# A nanobody against an archaeal ubiquitin-like domain

Target, a ubiquitin-like domain-containing protein from Archaea: MGSEFNITVIVSSSSKEVTLAVTDSNSVNSIMETLVETLHLSQKYVLTDDSNRILSGSLTCSDCGFHEGSKLLLIPDPTGGFYS

Starting nanobody (VHH): QVQLQESGGGLVQAGDSLRLSCAASGRSISDDAAGWFRQAPGKEREFVAGISGISGIAHYADFVKGRFTISRDNVKNTVYLQMNSLKPEDTAVYYCAADEGIGFSLDVDDYDYWGQGTQVTVSS

Computed backbone of the complex, before any changes:
Amino acid sequence: MGSEFNITVIVSSSSKEVTLAVTDSNSVNSIMETLVETLHLSQKYVLTDDSNRILSGSLTCSDCGFHEGSKLLLIPDPTGGFYS
Amino acid sequence: QVQLQESGGGLVQAGDSLRLSCAASGRSISDDAAGWFRQAPGKEREFVAGISGISGIAHYADFVKGRFTISRDNVKNTVYLQMNSLKPEDTAVYYCAADEGIGFSLDVDDYDYWGQGTQVTVSS
Repeated sequence: MGSEFNITVIVSSSSKEVTLAVTDSNSVNSIMETLVETLHLSQKYVLTDDSNRILSGSLTCSDCGFHEGSKLLLIPDPTGGFYS
Repeated sequence: QVQLQESGGGLVQAGDSLRLSCAASGRSISDDAAGWFRQAPGKEREFVAGISGISGIAHYADFVKGRFTISRDNVKNTVYLQMNSLKPEDTAVYYCAADEGIGFSLDVDDYDYWGQGTQVTVSS
């Protein structure tokens, strides 16, 4: 069991790709917190799925339907861009 | 205030498996990021694998290619590195590291606590 699988997070600002091993129960918030610390991010980011939908931080990988090889995009929090 | 001690290294043949253990004492490291690094003769210490505190999200260096798995057992206050399909290129001293932040780092300088290392030697 163990159900660990790889996802790839693309950081939009640098085109850097980070592959993470996660489980179904890991949350979007935990992924984002890990990336903020690992990449020393200073601004707010959100994760988007392959349909460019912003993912709620409380959702789990299972809730999001992530699987082996899923690609996510880490983009600056559009809260500042929401006014457009 | 945290002591880390690696164990499980040794001499093995190419294709063999080893499991390294990193036992922590002094306090729980369940909320700490942890990592495994290695240093071959004449080379700098390089990142092998990292695991985040609390959530256990992991990342691996490109050369691992699915052969190694980092994990932790918070009851035993221990971090593990399962190494499968070992190659002679994996020969090195393997170091366990921990940092009070929850995010692991690829940078040696970001870790506050280190073990003394365990030798892994893989013969062809």

The site covered a target helix (S30, I31, E33, T34, E37, T38, L39), a strand (V18 to V22) and the loop residues E4, N26 and H40. The binder's CDR2 initially lay along the strand and reached the helix, while CDR3 met the helix and H40. Numbering runs sequentially along each chain rather than by an antibody scheme. Every residue named here up to 40 is the target's, and every one from 52 upward is the binder's.

All structures and outcomes were computed predictions, and none was tested experimentally. Each mutant was built on the best design so far, called the working design, and compared with it.

## CDR2 and the target strand

The first mutant carried A58Y, at a CDR2 alanine whose backbone hydrogen-bonded to that of target A21. The change was predicted to hurt binding badly, and the starting design was kept. The model could not place the mutant reliably. An aromatic ring may have been too bulky beside the paired backbones.

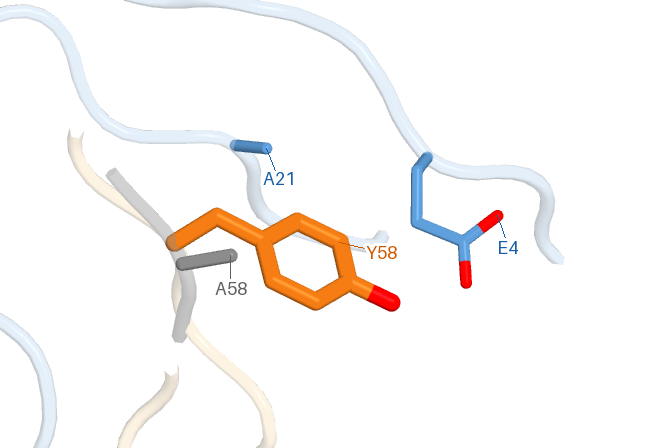
A58Y near target E4 and A21, with the old side chain in gray, the new one in orange and target residues in blue. Here and below, any dashes link polar atoms that lie close in one sampled model; only those that persist from model to model count as bonds in the text.

A58K put lysine in place of the same alanine, the backbone partner of A21. Following this mutation, the target was expected to be bound better, and the mutant became the working design. K58 kept the backbone bond, lay against target E4 and formed a salt bridge with it. Its slender, flexible chain probably delivered a positive charge to the glutamate without disturbing the strand.

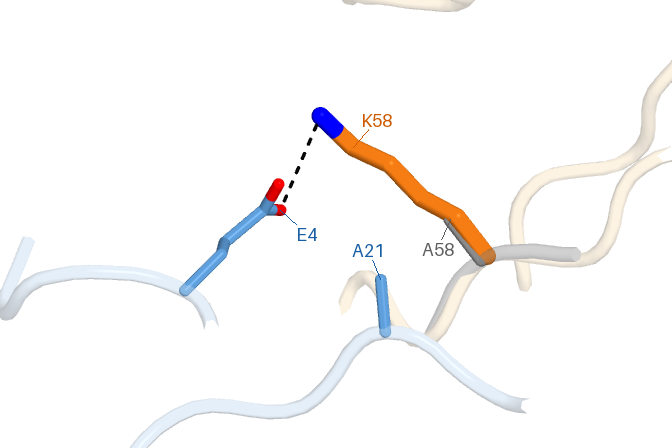
A58K with target E4 and A21.

S52T, I57L and F104W came together. S52 had grazed T34, I57 had nestled among L20, V22, N26, S30, I31 and T34, and F104 had rested on T34 and T38, its backbone bonded to T38. Predicted affinity fell far below the working design's. No dependable complex emerged. Conservative substitutions can still alter shape enough to spoil a close fit, though none could be singled out here.

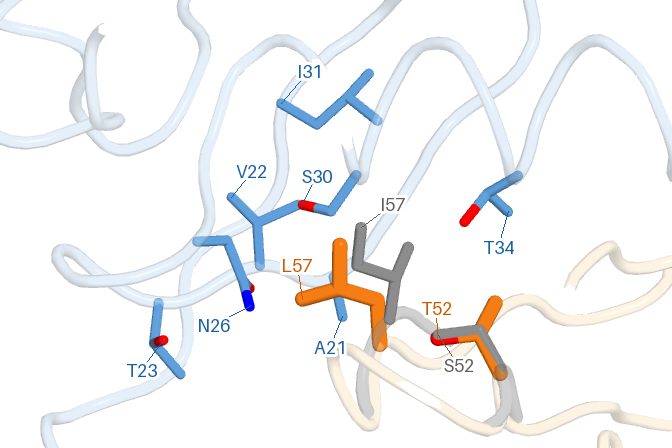
I57L and S52T, overlaid on the earlier design's pose, with target V22, N26, S30, I31 and T34.

## The rim of the interface

L106I altered a CDR3 leucine that only brushed target T38. The change was predicted to weaken binding and was dropped. I106 had no lasting contact with the target. Isoleucine branches closer to the backbone, which may have shortened its reach or shifted the loop.

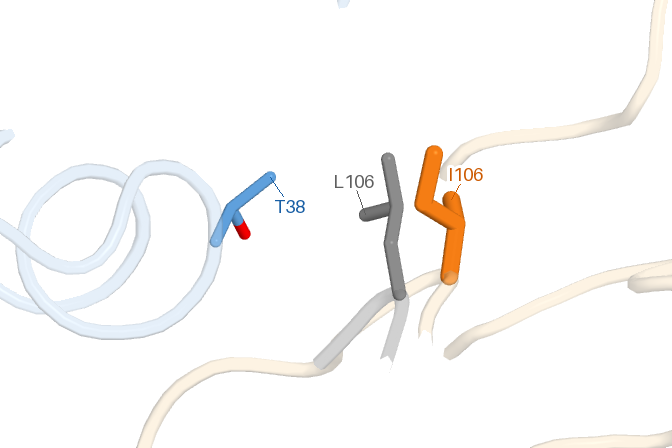
L106I with target T38.

G56Y and D107N changed a glycine in faint contact with E4 and A21 and an aspartate in faint contact with H40. With this pair, the target was expected to be bound less well than by the working design. Y56 merely skimmed A21, and N107 lost touch with H40. The added ring apparently found little to hold, although either mutation could have caused the decline.

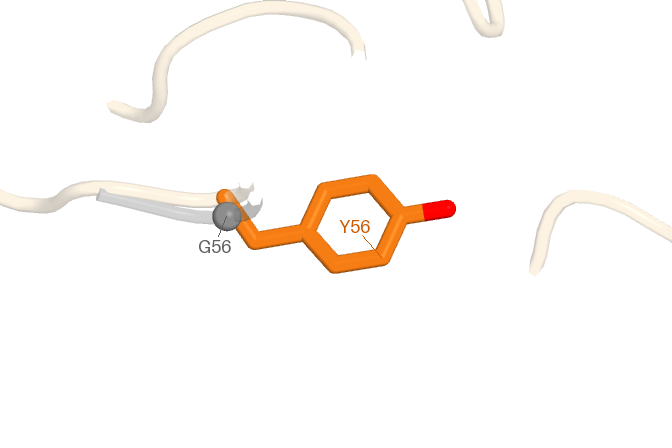
G56Y, with no target residue close enough to be drawn.

## The CDR loops along the helix

The next mutant combined S52V, G103R and D110T. S52 had lightly touched T34, the G103 backbone had bonded to E37, and D110 had hydrogen-bonded to H40. Modelled affinity dropped sharply, and the binder found no settled position. Arginine might complement E37 in charge, but it may not have fitted where glycine sat against the helix. The other mutations could also have contributed.

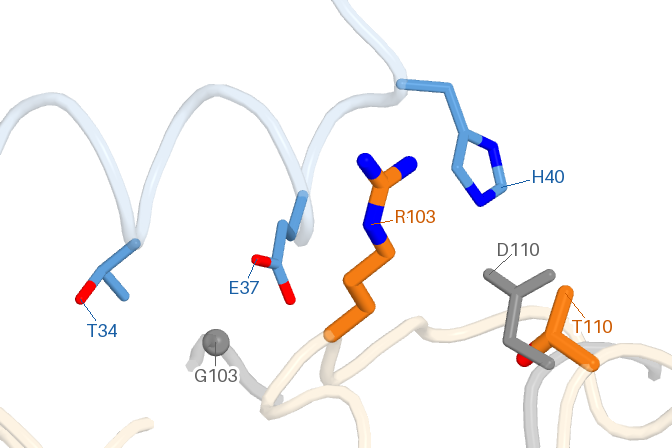
G103R and D110T, overlaid on the earlier design's pose, with target T34, E37 and H40.

S55T and F104L changed the serine whose backbone bonded to N26 and the phenylalanine covering T34 and T38. These changes were predicted to hurt binding severely. T55 met S30 and hydrogen-bonded to T34, and binder H59 gained contact with V18 and L20. However, L104 only grazed E37 and T38, and the backbone bonds from I102 and G103 to E37 disappeared. CDR3 seemed to have loosened from the helix, plausibly for want of the ring, and the CDR2 gains did not compensate.

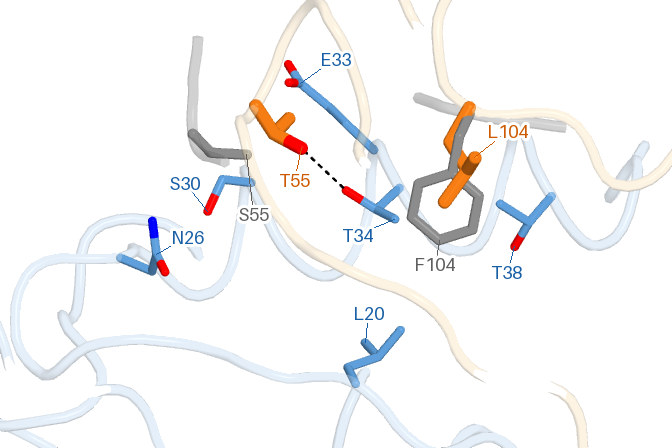
F104L and S55T with target N26, S30, T34 and T38.

K58W, S105R and D110N replaced the lysine paired with E4 and A21, a serine just reaching H40, and the aspartate bonded to H40. Following these mutations, the target was expected to be bound far more weakly. The model gave no trustworthy arrangement. Tryptophan could not form the E4 salt bridge and echoed the bulk of A58Y, but its share of the loss was unknown.

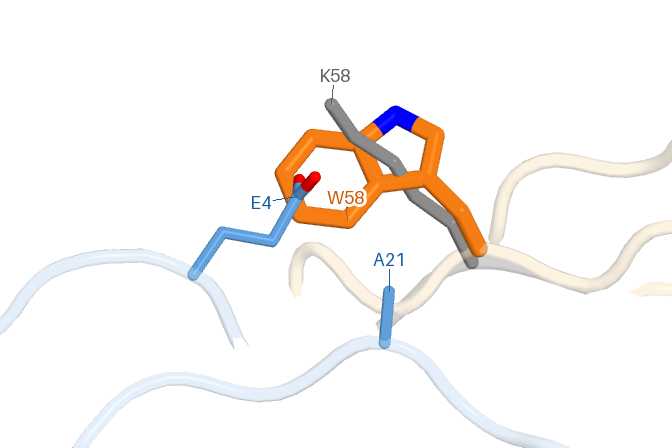
K58W with target E4 and A21.

G103A, F104R and L106F all lay along the helix, where G103 had bonded to E37, F104 had covered T34 and T38, and L106 had brushed T38. Computed affinity decreased steeply, with no credible docking. Exchanging a flat, nonpolar ring for a charged chain was one plausible cause, though the mutations were not separated.

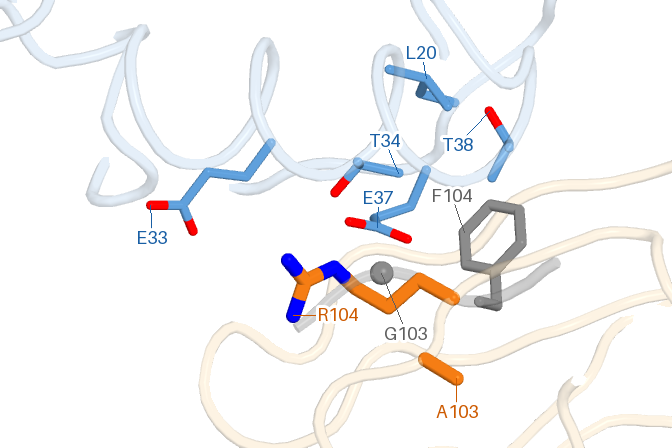
F104R and G103A with target T34, E37 and T38.

S55A, G103L and S105Y altered the residues whose backbones bonded to N26 and E37, along with the serine at the edge of H40. The combination was predicted to be very damaging to binding, and its placement was uncertain. Like arginine before it, leucine may have been too large for position 103.

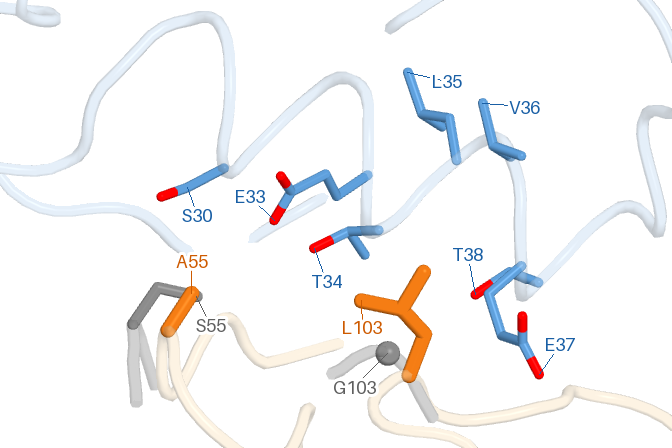
G103L and S55A with target S30, T34, E37 and T38.

D99Y was paired with G103A. D99 had held a negative charge close to target E37, to which the G103 backbone bonded. With both mutations, the target was expected to be bound more tightly, and this became the working design. Y99 lay against E37 and hydrogen-bonded to it, while A103 kept the backbone bond and added contact with T34 and E37. Relief of charge repulsion and a well-fitting methyl group could each have helped. G103A was evidently tolerable here, which cast suspicion on F104R and L106F in the earlier mutant.

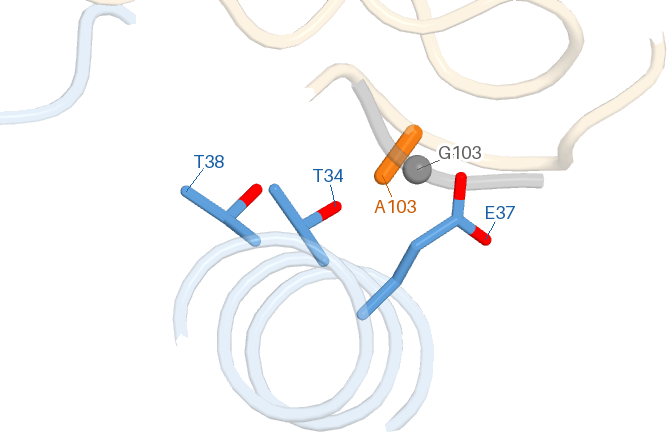
G103A with target T34, E37 and T38.

I102Y and D107E changed an isoleucine that leaned on E33, its backbone bonded to E37, and an aspartate that by now had no stable contact. Predicted affinity roughly matched that of the working design, which was retained. Y102 spread across S30, E33 and T34 and kept the backbone bond, while E107 just reached H40. The broader contact brought no evident net gain.

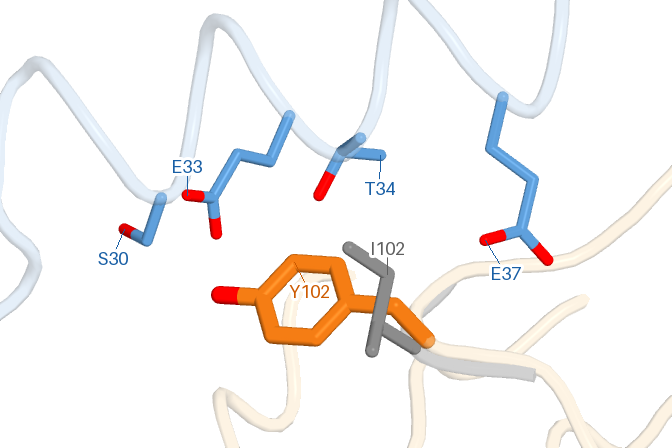
I102Y with target S30, E33, T34 and E37.

## CDR2 and CDR3 on the helix and neighboring loops

S55N and I102A replaced the serine bonded to N26 and the isoleucine resting on E33. The changes were predicted to hurt binding greatly. N55 kept the N26 bond, touched S30 and hydrogen-bonded to T34, whereas A102 retained only its backbone bond to E37. Lost cover over E33 was a likely cost. Still, as with S55T, a new bond to T34 accompanied a poor result, so position 55 could also have been responsible.

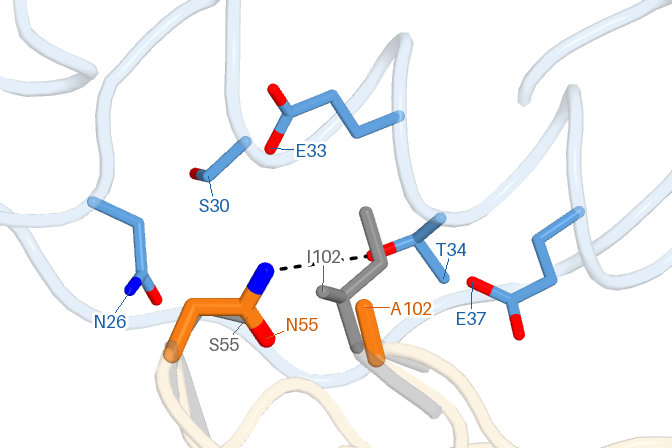
S55N and I102A with target N26, S30, E33, T34 and E37.

G53K, I102Y and D109G changed the isoleucine on E33 and two residues without regular target contact. Following these mutations, the target was expected to be bound less well than by the working design. K53 and G109 also stayed clear of it, and Y102 kept the E33 contact and E37 bond without extending to S30 or T34. The contacts did not explain the decline, though altered loop conformations might have.

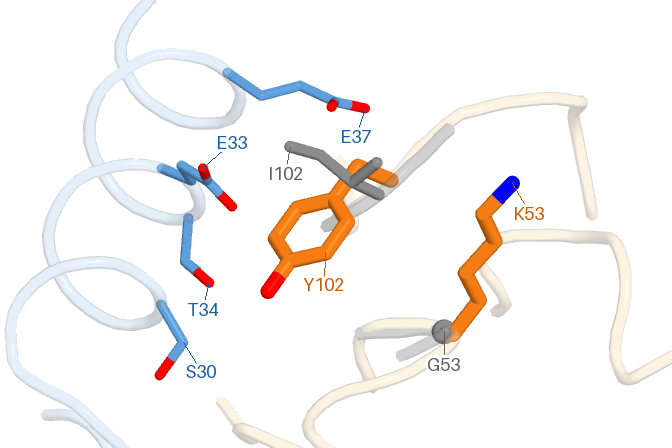
I102Y and G53K with target S30, E33, T34 and E37.

K58V alone replaced the lysine that paired with E4 and bonded to the A21 backbone. Modelled affinity decreased greatly. V58 preserved the backbone bond but lost all contact with E4. This supported the inference that the lysine's reach and charge mattered beyond the backbone pairing.

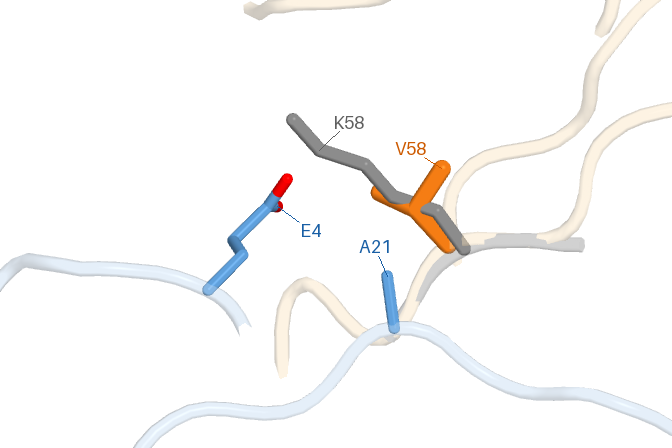
K58V with target E4 and A21.

S55K, I57G and F104R changed the serine bonded to N26, the isoleucine wedged between strand and helix, and the ring over T34 and T38. The set was predicted to impair binding heavily, and no reliable binding mode appeared. Removing the nonpolar side chains at both 57 and 104 probably stripped away much of the interface's close packing.

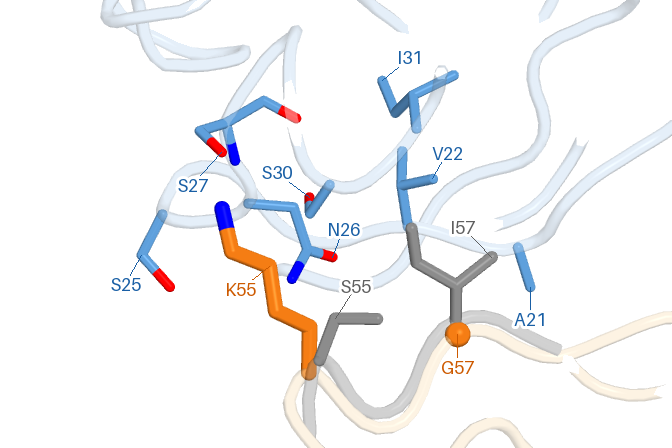
I57G and S55K, overlaid on the earlier design's pose, with target V22, N26, S30 and I31.

## CDR3 around E37

E100Y, I102Y and S105G were combined. E100 had made no persistent contact, I102 had leaned on E33 and bonded to E37, and S105 had grazed H40. With these mutations, the target was expected to be bound better, and the mutant became the working design. Y102 again covered S30, E33 and T34 and kept its backbone bond, while neither Y100 nor G105 engaged the target steadily. Since I102Y had also appeared in a neutral and a weaker mutant, it could not simply be credited. Removing a negative charge near an acidic helix, or freeing the loop with glycine, may have contributed.

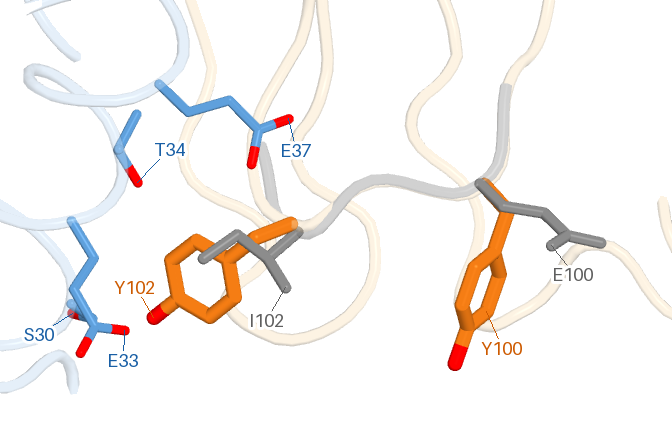
I102Y and E100Y with target S30, E33, T34 and E37.

Y102L, A103Y and F104S rewrote the stretch that lay across S30, E33, T34, E37 and T38, its backbone bonded to E37 and T38. Predicted affinity was far lower than the working design's, and the complex could not be modelled with confidence. The mutations reversed a large, small, large pattern of side chains that probably complemented the helix surface.

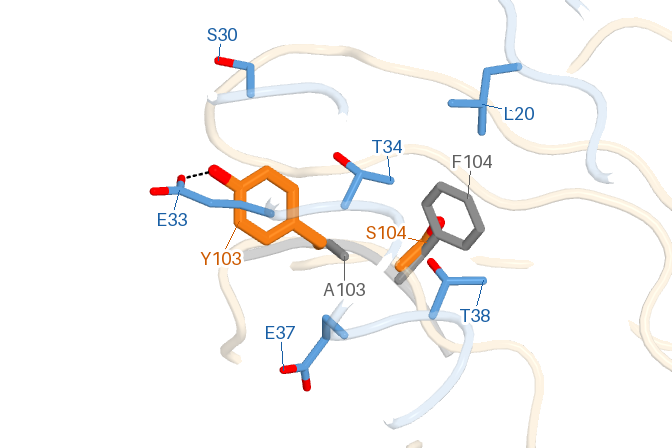
A103Y and F104S with target E33, T34, E37 and T38.

Y99R, G101N and L106V replaced the tyrosine hydrogen-bonded to E37, a glycine grazing E37, and the leucine now seated against T38. The changes were predicted to hurt binding substantially, so the working design stood. R99 formed a salt bridge with E37, and N101 touched and hydrogen-bonded to it. Yet V106 scarcely reached T38, I57 lost T34, and Y102 lost S30 and T34. The new polar contacts apparently came at the expense of close fit along the helix.

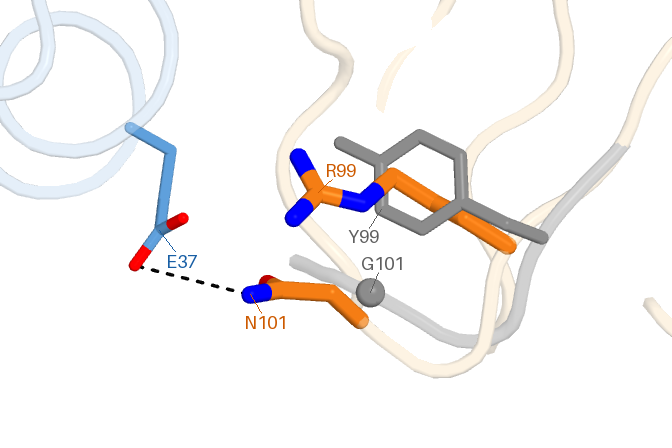
Y99R and G101N with target E37.

## The assembled interface

The best design carried A58K, D99Y, E100Y, I102Y, G103A and S105G. It was predicted to bind far better than the starting nanobody, with a confidently modelled interface.

Its sequence: QVQLQESGGGLVQAGDSLRLSCAASGRSISDDAAGWFRQAPGKEREFVAGISGISGIKHYADFVKGRFTISRDNVKNTVYLQMNSLKPEDTAVYYCAAYYGYAFGLDVDDYDYWGQGTQVTVSS

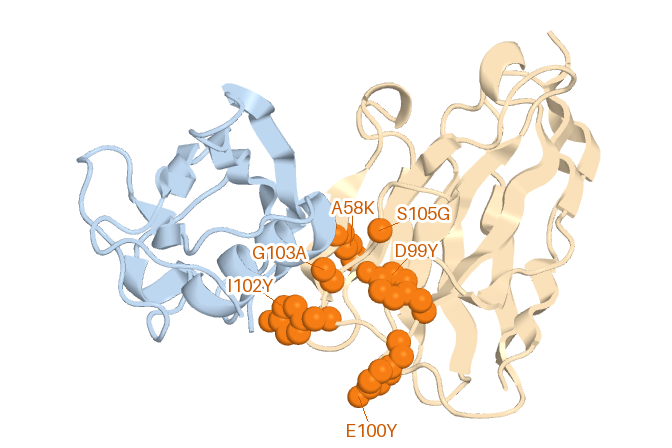
The whole final complex, with the target in pale blue, the binder in pale orange and the side chains that differ from the start as orange spheres.

## What the target wants from a binder

Along the target strand, the predictions favored hydrogen bonds from binder positions 58 and 59 to the backbone of A21 and T19, with a long, positive side chain at 58 reaching E4. Lysine there had the clearest support from single mutations, while tyrosine and valine fared badly. The favored designs also kept I57 between strand and helix, and S55 beside N26.

Along the helix, they favored a neutral hydrogen-bonding tyrosine at 99 beside E37, a large residue at 102 over E33, a small one at 103, phenylalanine at 104 over T34 and T38, and leucine at 106. Backbone bonds to E37 and T38 and the bond from D110 to H40 completed the interface. Most of these preferences came from combined mutations and were correspondingly less certain.

The predictions argued against bulk at 103, replacing I57 or F104, and β-branched residues at 106, and they suggested keeping acidic side chains away from E37. Extra hydrogen bonds or salt bridges did not pay when the fit against the helix was lost.